# Substitutions in a minibinder against an ABM domain-containing protein

The site on this ABM domain-containing protein mixes nonpolar methionines, prolines and alanines with glutamines and acidic residues. A binder must cover the nonpolar surface while leaving the polar groups access to water or to a new partner.

Target sequence: MSKHVAEIVTFKLADGVSPADFTALMQRTEGFVRAQDGFVTRQLSQSEDGSWTDYVVWKDMATAQKVAQEFMQQDFTPEVMAAIAPDSASMRHEEVLWQMAP

Starting minibinder, 92 residues: QNVSEAYLIGLMIEKALETDDEKFVEKTLNFLKNRFLRLVKKGKGEKAKEAYEELKEAFENDVKEFRKEGVDVKYAEEFEKLFEELKKILYK

Structure prediction before any mutation:
């Protein structure tokens, strides 16, 4: 019944945080995200202008909302938040209308 | 569907108030202090005041609710000291 939901978070890194260090930090969140009932797929990317995108697909909006709250209460959370520049993050949710995979 | 940073930080504080993990609490306190100092340094003092008031209210409510539930809020004093320090910085 429910459509998959894309959760699209864009942000900048805090001063002094290298792309490699941030990628390694975010990889520490893999176990938590993979374990969520309703997780579909995730990718982390960086644009030429230095903006980052954490793109996650969830089975429904309720899952996305629940996980967003729980994500803020994990052992990695203070480090993740410190690595993101203040007031640089925005989040949107979009209904996934079509997906394709190999 | 924008979610405020203050709301998200409030969830971290909520966890810090009920946890036994001293390292998590230390990291959360350090994160808060550095975040507010950064906002002031960037000339965003009014936005910082708004976030401060929102987070202080949420903190006080969380302490009250946890105590009603019988939770030992052992780090409440550390957060109280931080909020007092931040108040002096923001409302100088």

All structures and effects on binding described here come from computation rather than experiment. Each variant is built on the best design so far, the incumbent, and compared with it. Substitutions always refer to the binder.

1. E14D+K47G is expected to leave affinity about the same, so the starting design stays. Glycine removes a salt bridge from helix 3 to target D87, while position 14 still only grazes target Q73. A new bridge from binder K42 to target D15 may compensate.

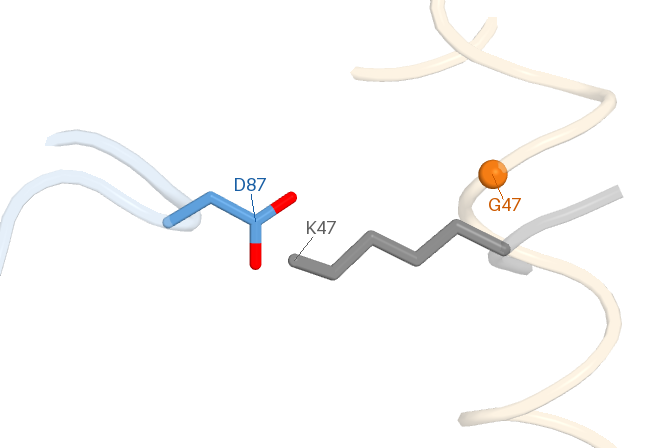
K47G near target D87, with the old side chain gray, the new orange and target residues blue. Here and below, any dashes link polar atoms that lie close in one sampled model; a bond that most other predictions lack is treated as absent in the text.

2. L11Y+L39I is predicted to bind about as well and is not kept. On helix 1, tyrosine retains leucine's contacts with target Q69 and M72 and adds packing against Q73. On helix 2, isoleucine still meets target P86. Binder Y7 loses its hydrogen bond to target Q69, possibly offsetting any gain.

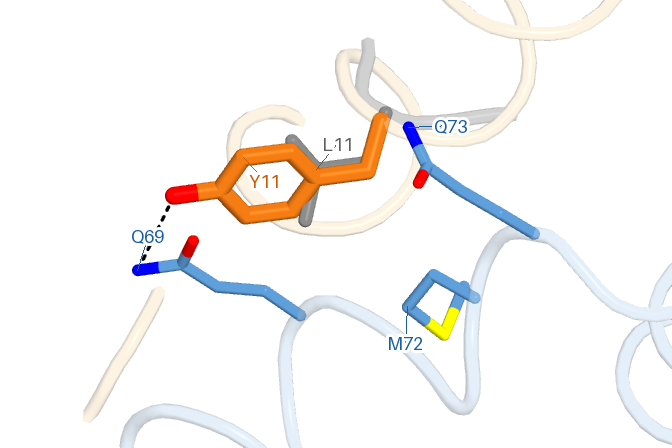
L11Y with target Q69, M72 and Q73.

3. L11K+M12A+K15E+F24M is expected to reduce affinity sharply, and no reliable complex emerges. In the incumbent, L11 and M12 together cover target M72, P78 and M81. Charging one and truncating the other plausibly disrupts this nonpolar patch, though neither effect is isolated.

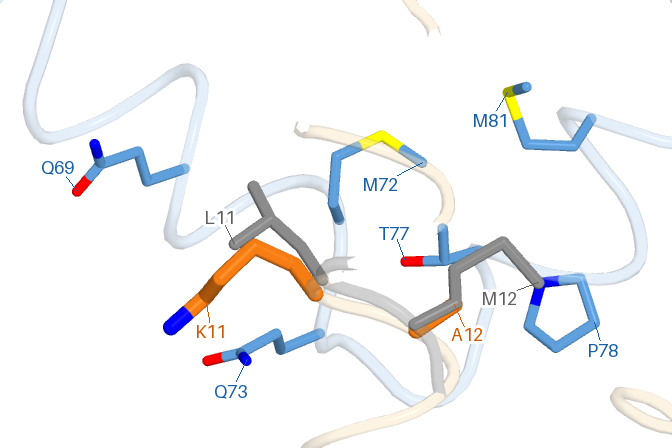
M12A and L11K overlaid on the earlier pose, with target Q69, M72, P78 and M81.

4. E5F+M12A+R35W+E54G is predicted to bind much more weakly, with no dependable placement. M12 is again truncated, and the E5 and R35 side chains that hydrogen-bond to the target backbone are replaced. Binder E54 has no stable contact to lose.

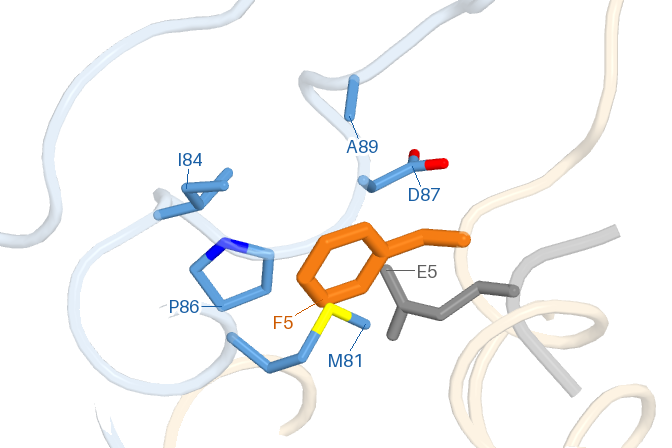
E5F with target P86, D87 and A89.

5. Q1E+L8V+F31Y+R38Y is expected to reduce affinity. V8 still meets target M72, Y31 still meets target M81 and A82, and E1 and Y38 add hydrogen bonds. However, binder E5 and R35 lose bonds to the backbone of target D87 and M81, respectively. New contacts need not bring a net gain.

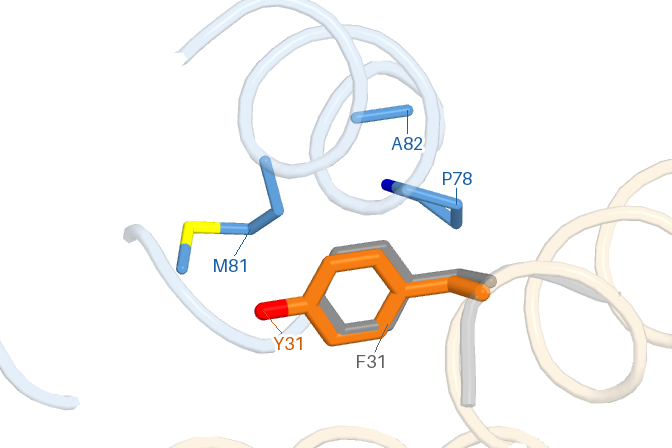
F31Y with target P78, M81 and A82.

6. L8Y+K27G is predicted to bind more tightly and becomes the incumbent. Where leucine on helix 1 touches only target M72, tyrosine also reaches A68 and M91. Glycine on helix 2 gives up a salt bridge to target E79, so the ring's broader coverage is the likelier source of the gain.

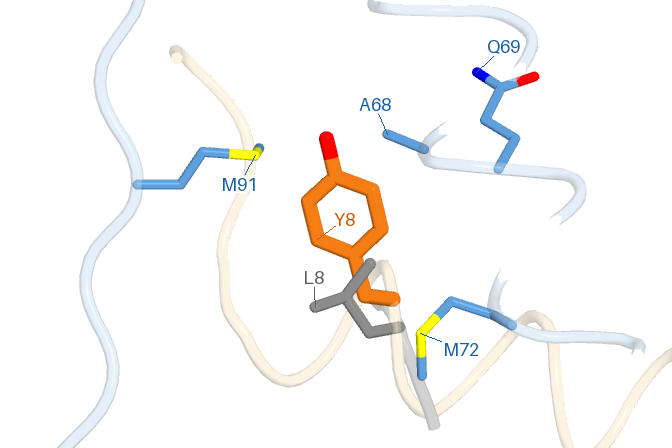
L8Y with target A68, M72 and M91.

7. With L11S+F24Q+G27F+R35W, binding is predicted to be far weaker. The binder sits differently: F27 lies against target M61, A64 and their neighbors, and position 24 moves from around target P78 to R92 and H93. These contacts apparently cannot replace the original interface.

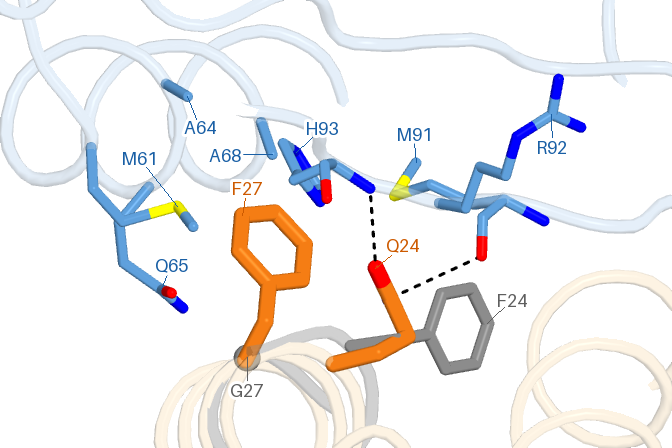
G27F and F24Q, with the old binder overlaid on the new pose, near target M61, A64, R92 and H93.

8. Y8F+D21E+F24Y+L39M is expected to reduce affinity greatly, leaving no trustworthy pose. The substitutions look conservative, yet they remove a hydroxyl from the ring against target A68 and M91 and add one to the ring against target P78. The contacts do not identify the cause.

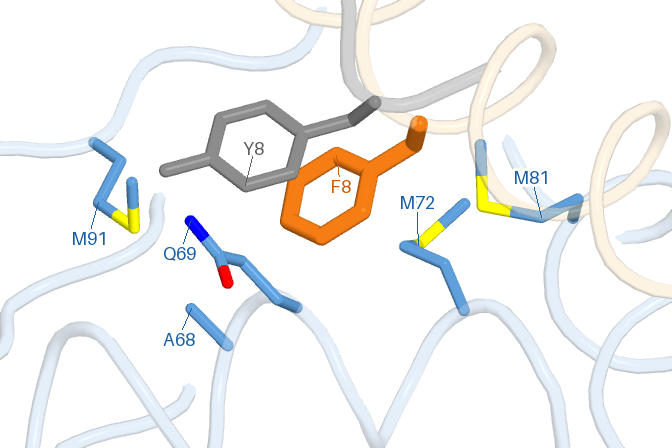
Y8F overlaid on the earlier pose, with target A68, M72 and M91.

9. E14D+F31E+L39M+K44E is predicted to bind far more weakly, and its placement is uncertain. Charge is a plausible reason. F31E would put a carboxylate against nonpolar target M81 and A82, while K44E would turn a loop's salt bridge with target D87 into repulsion.

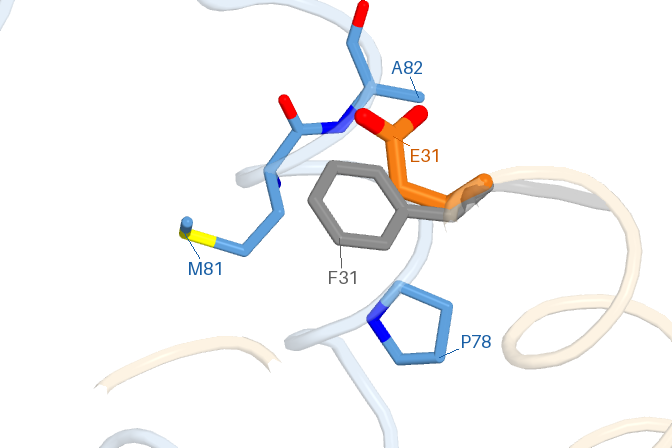
F31E overlaid on the earlier pose, with target P78, M81 and A82.

10. G27K+R35Y+A51K+Y91F is expected to enhance affinity and is carried forward. K27 restores the salt bridge to target E79, and K51 on helix 3 forms one with target D87 where alanine has no lasting contact. Y35 takes over arginine's packing against target P86, while binder F91 stays out of contact. Better charge pairing and a ring against proline may both help, but their contributions cannot be separated.

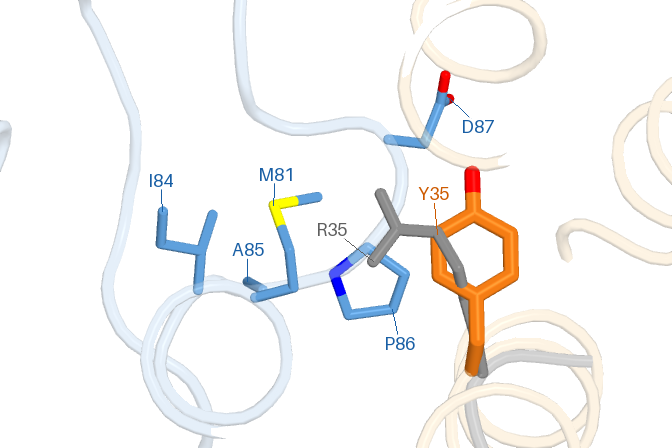
R35Y with target M81, I84 and P86.

11. E5P+L11R is predicted to bind more weakly than the new incumbent. Proline loses the hydrogen bond to the backbone of target D87, and arginine gives up leucine's packing on target Q69. Binder K51 also loses its salt bridge, suggesting that the effects spread beyond helix 1.

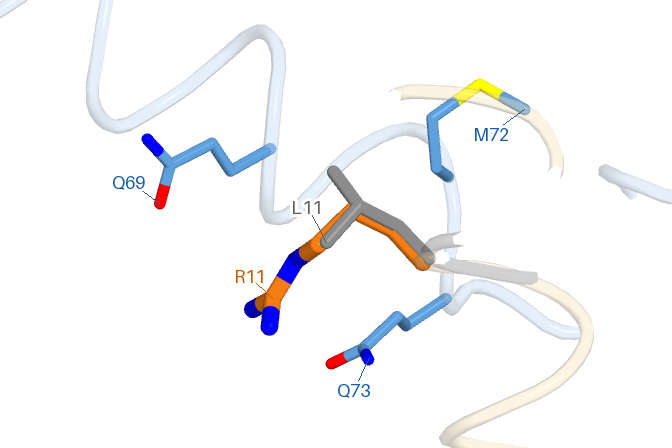
L11R with target Q69, M72 and Q73.

12. E14P+K51E is expected to reduce affinity substantially. The charge reversal removes the bridge to target D87, and proline may distort helix 1. The binder shifts, with Y8 leaving target A68 and M12 leaving target M81.

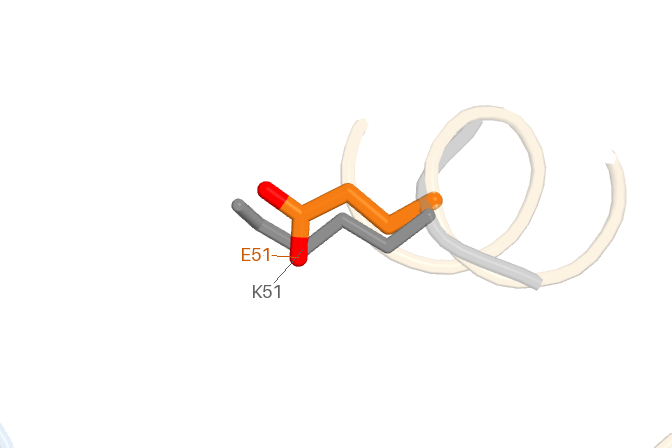
K51E, with the old binder overlaid on the new pose and no target residue near enough to draw.

13. Y8M+K15Q+K27I+K42D is predicted to bind much more weakly. Methionine keeps target A68 and M72 but misses M91, while Q15 still rests on target Q73. Positions 27 and 42 lose their bridges to target E79 and D15, so lost charge pairing probably compounds the reduced coverage.

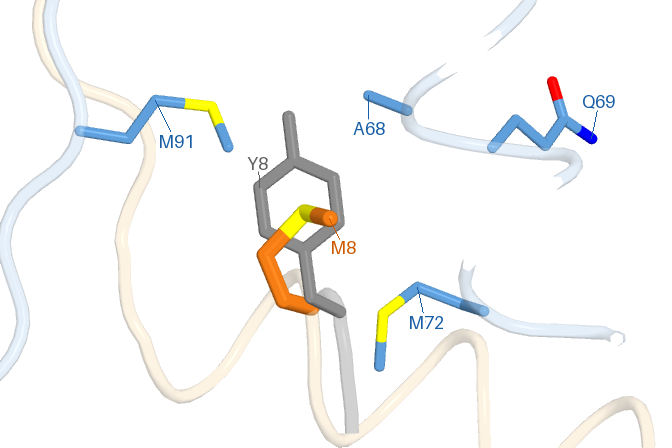
Y8M with target A68, M72 and M91.

14. For Y8V+K15T+F24L+F31W, a large drop in affinity is expected, with no convincing bound arrangement. The rings against target M72 and P78 give way to smaller side chains, while tryptophan may crowd target M81 and A82.

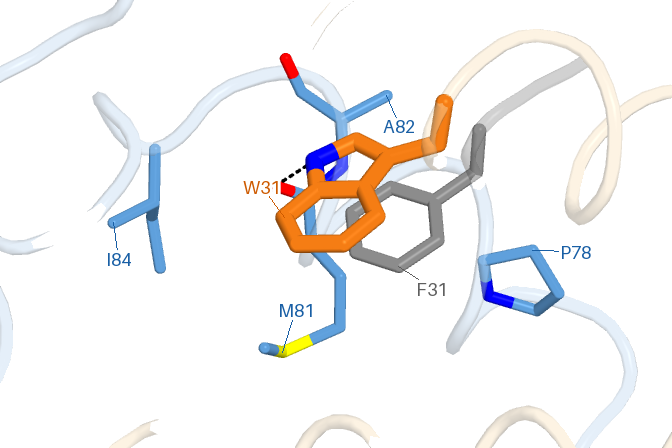
F31W with target P78, M81, A82 and I84.

15. N2Y+T28M is predicted to bind more weakly. N2, near the binder's amino terminus, only brushes target M91, as T28 on helix 2 does target P78. Neither larger replacement makes a stable contact, and the contacts leave the decline unexplained.

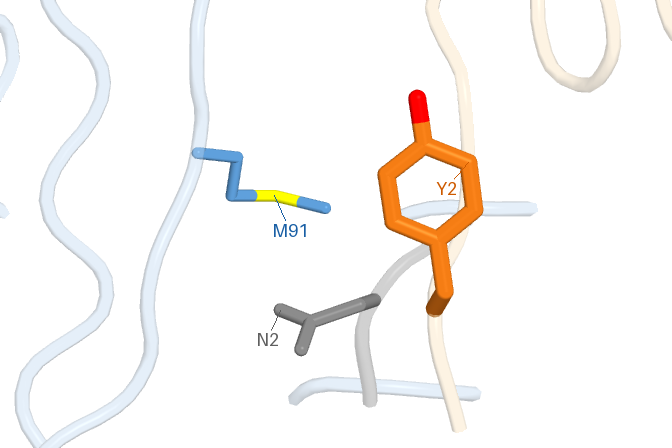
N2Y with target M91.

16. L11A+Y35R+K42R+K44L is expected to reduce affinity sharply. R35 regains its bonds to the target backbone, but alanine loses the packing on target Q69 and M72. Positions 42 and 44 lose their bridges to target D15 and D87, and binder Y8 slips off target A68 and M91. These losses appear to outweigh the recovered bonds.

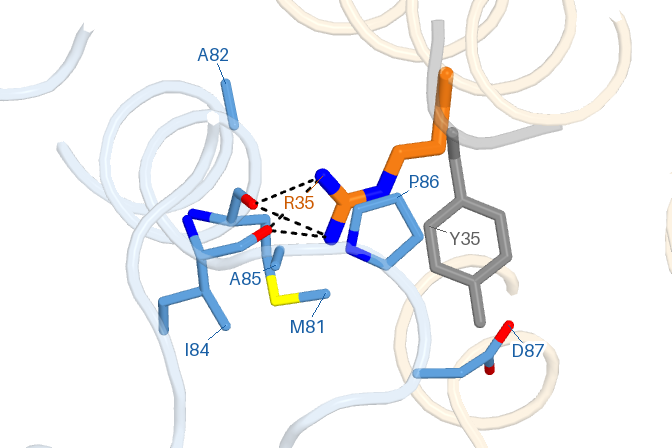
Y35R with target M81, I84 and P86.

17. K15M+K44A is predicted to bind far more weakly and cannot be placed reliably. In the incumbent, K15 rests on target Q73 and K44 pairs with target D87. Removing both lysines may lessen attraction to this acidic site.

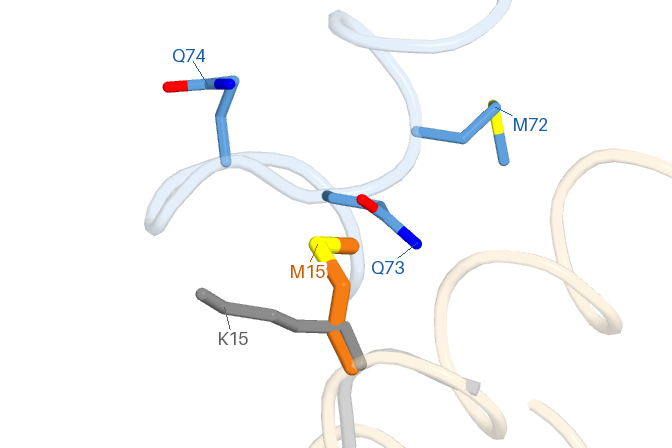
K15M overlaid on the earlier pose, with target M72, Q73 and Q74.

18. Y35W+L39F is expected to reduce affinity. Both larger side chains still meet target P86, and F39 also reaches target D87, but binder K51 loses its bridge there. The added bulk may obstruct that pairing.

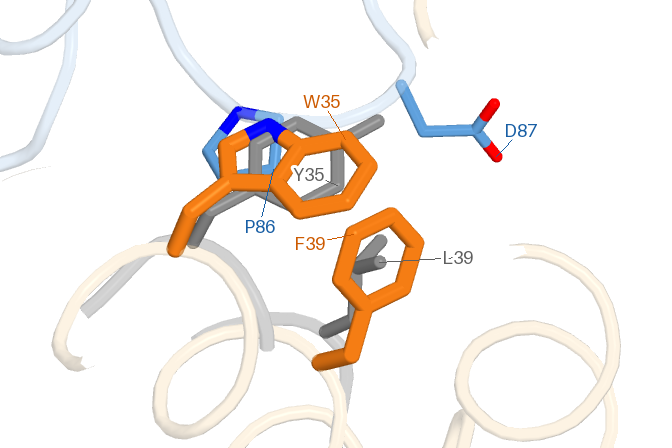
L39F and Y35W with target P86 and D87.

The best design overall is variant 10, which is predicted to bind far more tightly than the start and has a confidently modelled interface. It carries L8Y+R35Y+A51K+Y91F, with position 27 back to its original lysine.

Final sequence: QNVSEAYYIGLMIEKALETDDEKFVEKTLNFLKNYFLRLVKKGKGEKAKEKYEELKEAFENDVKEFRKEGVDVKYAEEFEKLFEELKKILFK

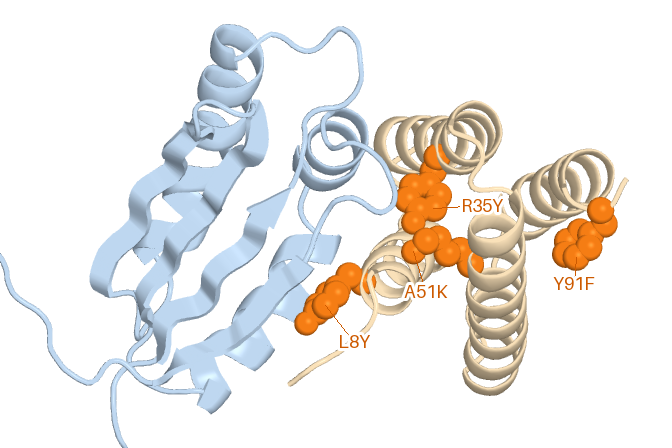
The final complex, with the target pale blue, the binder pale orange and side chains that differ from the start as orange spheres.

Against this target, the predictions favor a nonpolar center bordered by positive charge. On binder helix 1, that means tyrosine at position 8 spanning target A68, M72 and M91, a sizable uncharged residue such as leucine or tyrosine at 11, and methionine at 12 against target P78 and M81. On helix 2, they favor phenylalanines at 24 and 31 over target P78, M81 and A82, with Y35 and a medium aliphatic residue at 39 against target P86.

Around that center, the favored design places binder K15 on target Q73, K27 with target E79, K42 with target D15, and K44, K47 and K51 with target D87, although K47 appears dispensable in the starting design. The predictions disfavor variants that shrink positions 8, 11 or 12, replace these lysines with acids, put proline in helix 1 or add bulk beside target P86. Because every variant combines substitutions, these preferences for individual positions remain inferences.